Researcher: The target is pyrroloquinoline quinone biosynthesis protein PqqE from Paraglaciecola.

Target sequence: MDISNNSNISGAFASGLQGVQRGTEQVTQASRDIASLNGDTQQGSSSSANLTDSVVDLQTGAIGVEASAKVLDVANDTIGTLLDTFA

Starting minibinder: SPLVMAHKIILTAYGRALEGIGRNFGNDRAREIARRIFRMAEEVEEDTEEVRELEREAMRFMREFAARHQ

Predicted structure:
């Protein structure tokens, strides 16, 4: 296994972890925003627009977490195959 | 497993959002879905169609709810 292959595996693993972290922050914040909205804030405020935006942010974050987890899953399978080959 | 970790993260966030909707808007359906979501978050051990269907059901509910209350 040469240096280029190790760098590519390491890059995919790091990218996947960063994506999970970023997606987790987004779903966490969006869920807090949704949970903090109140029926009373709908009376003539812009809060109702924020509910829709927050649900969209939640869905987008969830897609990102799942996509990043799939990258990690592939990277983990690749690392396991390499360990089996060299062991 | 990364996919199981992802499901736990997603389910926890969905549950918190649904619990807040249930509490703050007096929505019993949101609270029922939240209970199912939190239970799944505790029990999930693999990426299954059952988990994915519950996640889709929860998101569909929240989007329809937001559309009515925007």
């Amino acid at each position: 296994m040469d240096i280029s292959n190790n760098s590519n595996i390491s890059g995919a693993f790091a990218s996947g972890l960063q994506g999970v972290q970023r997606g987790t922050e987004q779903v966490t914040q969006a869920s807090r925003d949704i949970a903090s909205l109140n029926g009373d804030t709908q009376q003539g405020s812009s809060s109702s627009a924020n509910l829709t935006d927050s649900v969209v942010d939640l869905q987008t974050g969830a897609i990102g977490v799942e996509a990043s987890a799939k990258v990690l899953d592939v990277a983990n399978d690749t690392i396991g195959t390499l360990l089996d080959t060299f062991a | 497993s990364p996919l199981v970790m992802a499901h736990k993260i997603i389910l926890t966030a969905y549950g918190r959002a649904l619990e807040g909707i249930g509490r703050n808007f007096g929505n019993d359906r949101a609270r029922e879905i939240a209970r199912r979501i939190f239970r799944m978050a505790e029990e999930v051990e693999e990426d299954t169609e059952e988990v994915r269907e519950l996640e889709r059901e929860a998101m569909r509910f929240m989007r329809e709810f937001a559309a009515r209350h925007q």

Modeller: All structures and outcomes here are computed predictions, untested by experiment.

Researcher: Is binding lost on swapping the binder's methionine 59 to glutamine?

Modeller: Yes, predicted binding declines sharply. Met59, on helix 3, rests against the target's Leu58 and Gln59, and with glutamine the binder cannot be placed reliably. A polar amide probably makes a poor cover for that leucine. The starting design remains the baseline, which changes only when a variant beats it.

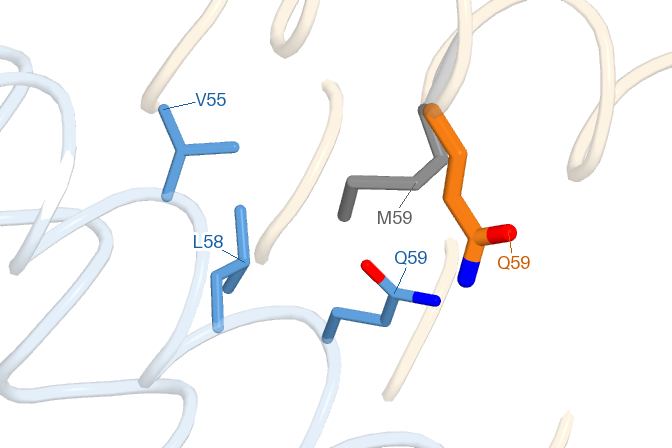
Methionine 59 to glutamine, with the old side chain gray, the new one orange, and target Val55, Leu58 and Gln59 blue. Here and below, any dashes link polar atoms that lie close in one sampled model; the discussion ignores those that don't recur across predictions.

Researcher: Is histidine 69 to phenylalanine a gain, a loss or neutral for binding?

Modeller: A large predicted loss. His69, ending helix 3, only grazes the target's Gln42, Ser48 and Leu51. Such light contacts don't explain why the variant has no dependable placement.

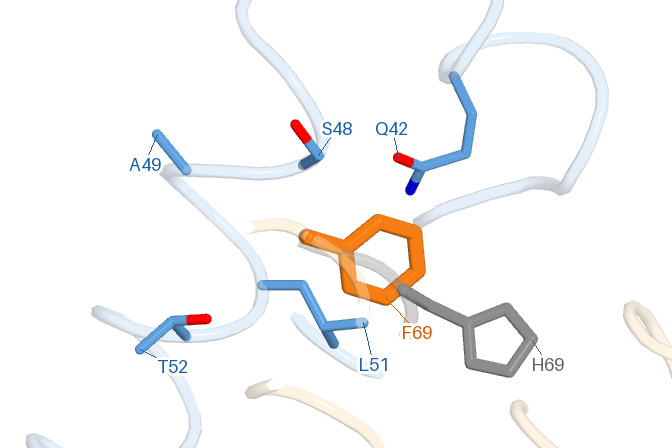
Histidine 69 to phenylalanine, overlaid on the baseline pose near target Gln42, Ser48 and Leu51.

Researcher: Does alanine 6 to proline favour binding or disfavour it?

Modeller: It strongly disfavours it in the model. The binder shifts, moving this helix 1 position from target Val65 to Ala69. Binder Pro2 loses target Ala69 and Leu72, and binder Leu3 loses target Lys70. Proline lacks a backbone hydrogen-bond donor and may distort the helix.

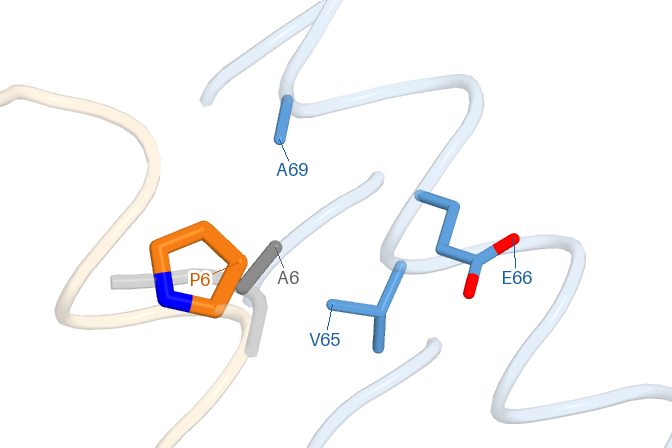
Alanine 6 to proline, beside target Val65, Glu66 and Ala69.

Researcher: Is binding lost with proline 2 to histidine plus leucine 3 to tyrosine?

Modeller: No, it's predicted to be roughly preserved, but in a different pose. In the baseline, Pro2 meets target Ala69, Leu72 and Asp73, and Leu3 meets target Ala69 and Lys70. His2 instead meets target Val55, and Tyr3 target Ser31, so the tie says little about their fit at the original site. Neither swap is kept.

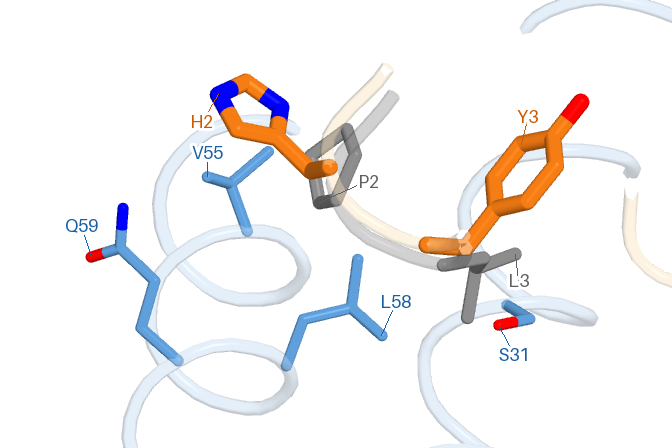
Proline 2 to histidine and leucine 3 to tyrosine, with the old binder overlaid on the new pose near target Ser31 and Val55.

Researcher: How would you label arginine 63 to serine: gain, loss or neutral?

Modeller: Loss, and a large one by prediction. Arg63, on helix 3, lies against target Val55 and Gln59 and hydrogen-bonds to the latter. Serine is probably too short for either job, and no convincing complex emerges.

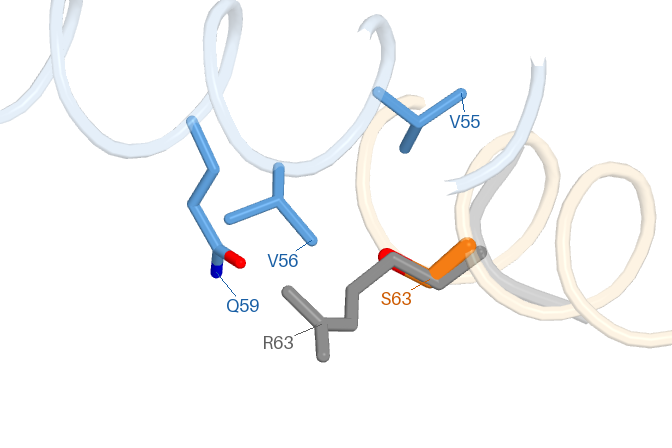
Arginine 63 to serine, overlaid on the baseline pose near target Val55 and Gln59.

Researcher: Does arginine 63 to lysine favour binding or disfavour it?

Modeller: It disfavours predicted binding, though less than serine. Lysine keeps the hydrogen bond to target Gln59 but loses the packing against Val55 and Gln59. This suggests that arginine's shape matters beyond its charge.

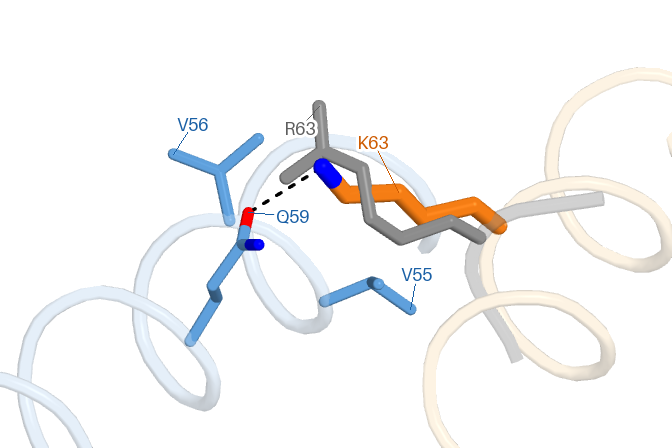
Arginine 63 to lysine, beside target Val55, Val56 and Gln59.

Researcher: Is binding lost with alanine 17 to leucine?

Modeller: Yes, modelled binding falls steeply. Ala17, on helix 1, nestles against target Ser31 and Ile34. With leucine the pose becomes uncertain, perhaps because there is room for little more than a methyl group.

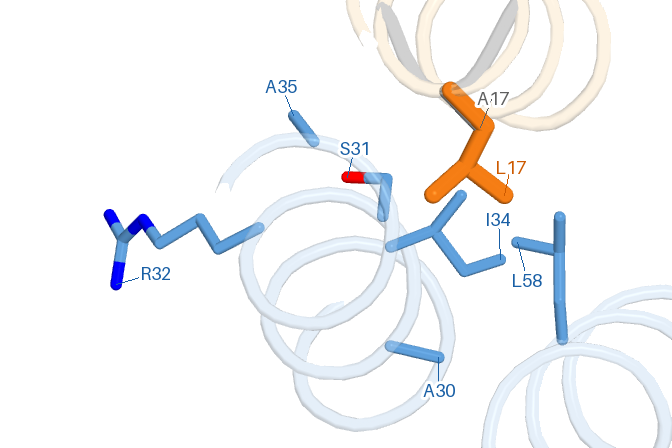
Alanine 17 to leucine, overlaid on the baseline pose near target Ser31 and Ile34.

Researcher: Gain, loss or neutral for proline 2 to tyrosine with alanine 17 to aspartate?

Modeller: A large computed loss. With no trustworthy pose, neither Pro2's contacts around target Leu72 nor Ala17's have clear replacements. Burying a charge beside target Ile34 could be costly, but the two swaps' effects can't be separated.

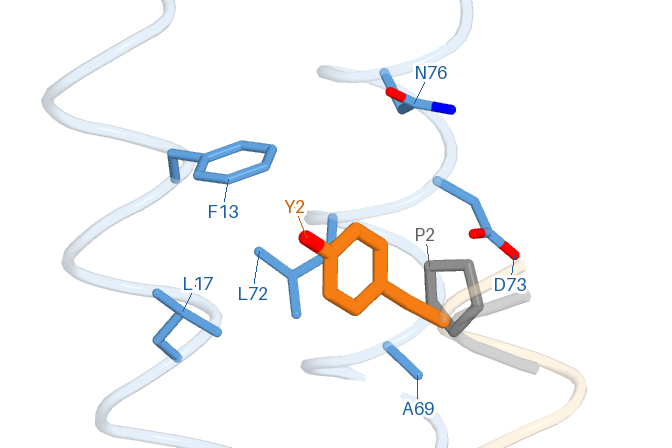
Proline 2 to tyrosine, with target Ala69, Leu72 and Asp73.

Researcher: Does tyrosine 14 to tryptophan help binding or hinder it?

Modeller: It's predicted to hinder it greatly. Tyr14, on helix 1, covers target Leu58 and Ala62. The variant finds no settled position, so the larger ring system may not fit.

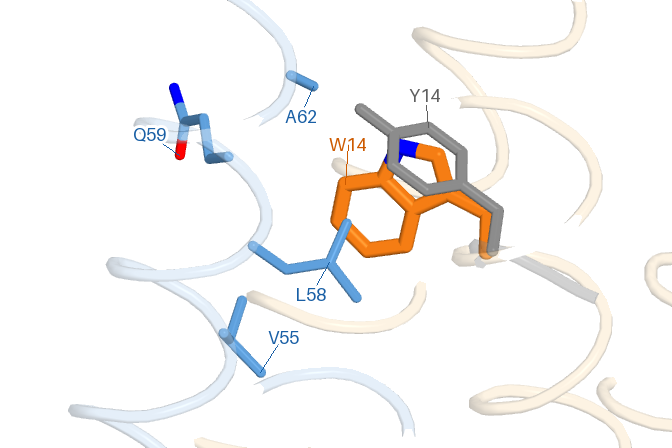
Tyrosine 14 to tryptophan, with target Leu58 and Ala62.

Researcher: Is binding lost with alanine 13 to proline?

Modeller: Yes, it's expected to decline. Proline retains alanine's contact with target Val27, but binder Ala6 parts from target Val65. Strain in the middle of helix 1 may be felt two turns away.

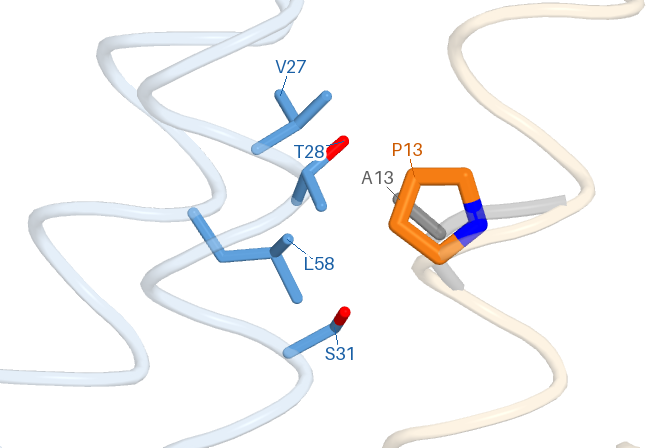
Alanine 13 to proline, beside target Val27, Thr28 and Ser31.

Researcher: Which label suits methionine 59 to asparagine?

Modeller: Loss, predicted to be large. Asn59 still touches target Gln59 but gives up Leu58. Binder Ala6, Ala17 and Ala66 also lose target Val65, Ser31 and Thr52, respectively. Both amides fare badly here, which points to a need for hydrophobic contact.

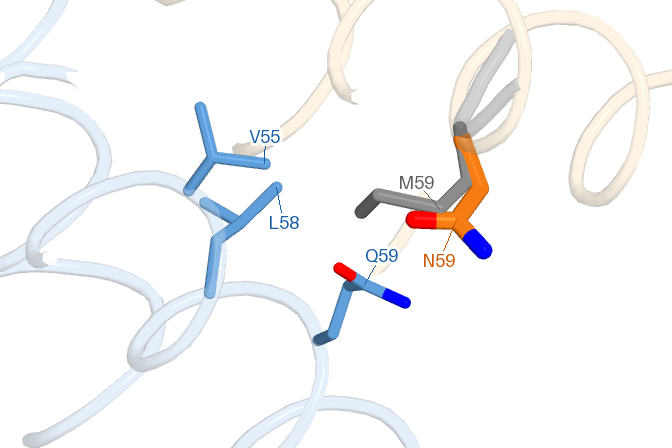
Methionine 59 to asparagine, beside target Val55, Leu58 and Gln59.

Researcher: Does alanine 13 to methionine with glutamine 70 to phenylalanine favour binding or disfavour it?

Modeller: The pair heavily disfavours modelled binding. Ala13 sits against target Val27, while the terminal Gln70 merely brushes target Ser48 and Thr52. The variant's placement is unresolved. Crowding at position 13 is plausible, though either swap could be responsible.

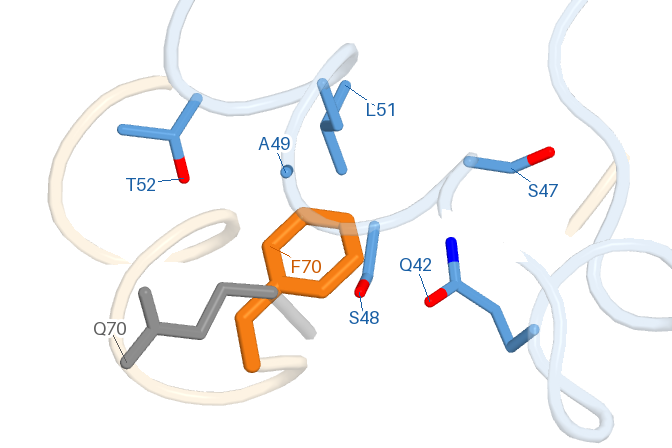
Glutamine 70 to phenylalanine, overlaid on the baseline pose near target Ser48 and Thr52.

Researcher: Is binding lost with tyrosine 14 to asparagine?

Modeller: Yes, predicted binding drops a long way, leaving no reliable pose. Asparagine is probably too small and polar to cover target Leu58 and Ala62. Given the tryptophan result, this site seems particular about size and shape.

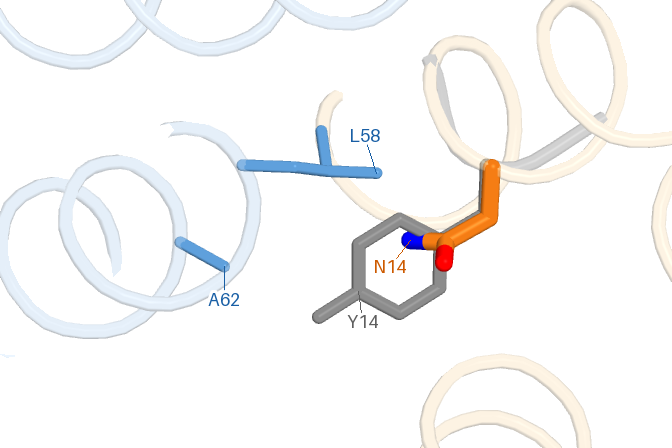
Tyrosine 14 to asparagine, with target Leu58 and Ala62.

Researcher: Is isoleucine 9 to asparagine a gain, a loss or neutral?

Modeller: A severe loss in the predictions. Ile9, on helix 1, spans target Thr24 and Val65, whereas the variant has no clear docking position. An amide presumably can't replace that nonpolar bridge.

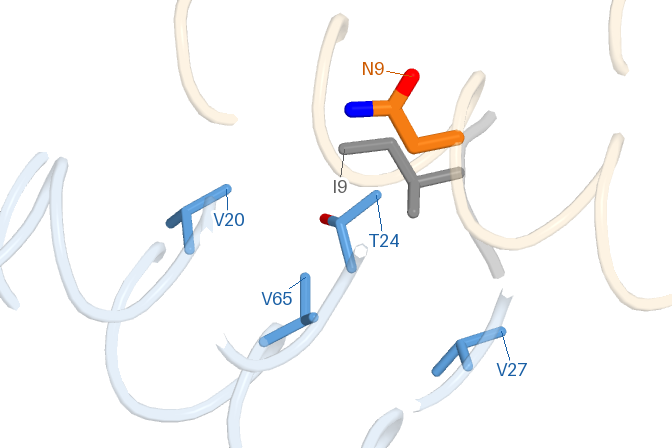
Isoleucine 9 to asparagine, with target Thr24 and Val65.

Researcher: Does alanine 13 to leucine with phenylalanine 65 to tyrosine favour binding or disfavour it?

Modeller: It strongly disfavours computed binding, and the pose becomes doubtful. Leucine may crowd target Val27, where alanine fits. Binder Phe65, on helix 3, leans on target Leu51, where an added hydroxyl may be unwelcome. Neither swap is tried alone.

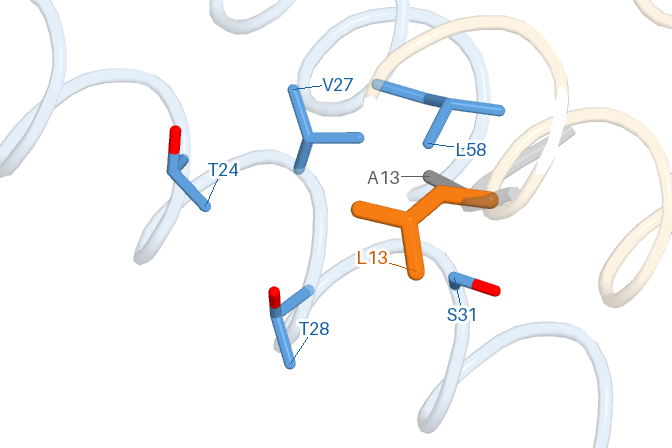
Alanine 13 to leucine, with target Thr24, Val27 and Ser31.

Researcher: Is binding lost with arginine 16 to lysine plus methionine 62 to leucine?

Modeller: No, the prediction is a gain. On helix 1, Arg16 skims target Thr28, Ser31 and Ala35, and lysine skims only Ser31 and Ala35. On helix 3, Met62 contacts target Val55 and Leu58, and leucine keeps only Val55. These contacts don't explain the improvement, and neither swap can take sole credit. Both enter the baseline.

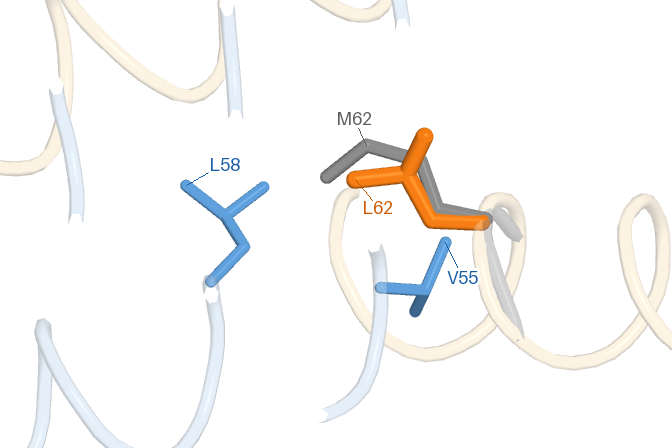
Methionine 62 to leucine, beside target Val55 and Leu58.

Researcher: Against that baseline, how would you label leucine 3 to isoleucine?

Modeller: A predicted gain. Near the start of helix 1, isoleucine keeps leucine's contacts with target Ala69 and Lys70 and adds Asp73. Branching closer to the backbone may match that helical surface better. This swap is carried forward too.

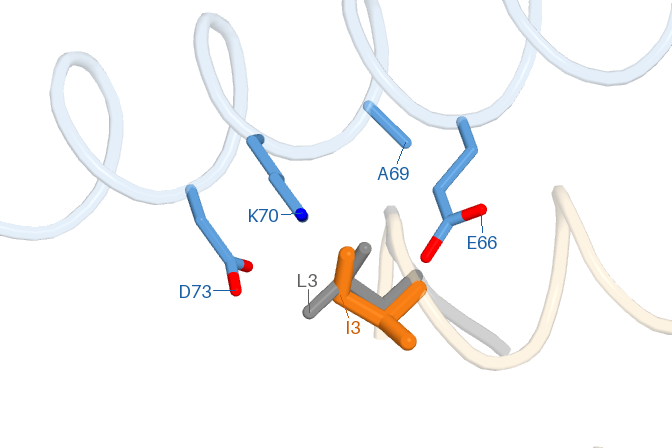
Leucine 3 to isoleucine, beside target Ala69, Lys70 and Asp73.

Researcher: Does proline 2 to phenylalanine with valine 44 to alanine favour binding or disfavour it?

Modeller: Neither, it seems from the model. Phe2 keeps proline's contacts, reaches target Asn76 and makes a backbone hydrogen bond to target Asp73. Binder Ile3 also bonds to Asp73 through its backbone, and trades target Ala69 for Glu66. Binder position 44, in a loop, has no lasting target contact either way. The added contacts bring no clear net benefit, so the baseline stands.

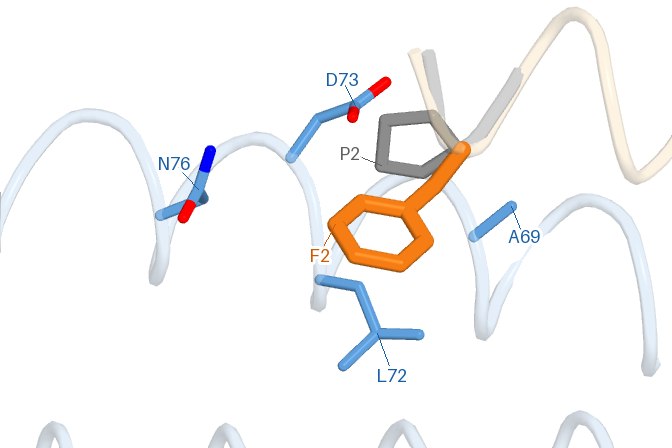
Proline 2 to phenylalanine, beside target Ala69, Leu72, Asp73 and Asn76.

Researcher: Which design is best overall?

Modeller: The one combining leucine 3 to isoleucine, arginine 16 to lysine and methionine 62 to leucine. It is predicted to be far better than the start, with a confidently modelled interface.

Final sequence: SPIVMAHKIILTAYGKALEGIGRNFGNDRAREIARRIFRMAEEVEEDTEEVRELEREAMRFLREFAARHQ

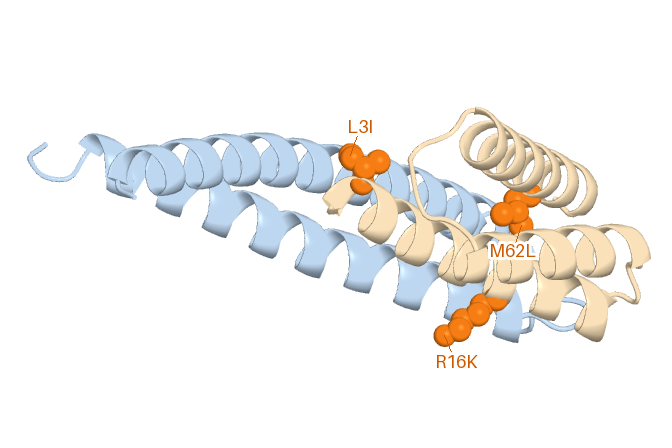
The final complex, with the target pale blue, the binder pale orange and the side chains changed from the start as orange spheres.

Researcher: What does this target want from a binder?

Modeller: The predictions favour a largely hydrophobic face formed by helices 1 and 3. On helix 1, that means isoleucine at 3 against target Ala69, Lys70 and Asp73, nonpolar Ile9 across target Thr24 and Val65, and Tyr14's ring over target Leu58 and Ala62. Small alanines suit positions 6, 13 and 17, although the evidence against bulk at 13 comes from paired swaps.

On helix 3, they favour hydrophobic Met59 against target Leu58 and Arg63 hydrogen-bonding to target Gln59. Leu62, against target Val55, is favoured together with binder Lys16. The final model also has Phe65 on target Leu51, a salt bridge from Arg52 to target Glu66, and hydrogen bonds from Asn24 to the target backbone at Ala35 and Leu37, though no variant isolates their worth.

The predictions argue against proline at binder positions 6 and 13, polar amides at 9, 14 and 59, extra bulk at 14 and 17, shorter side chains at 63, and phenylalanine at 69.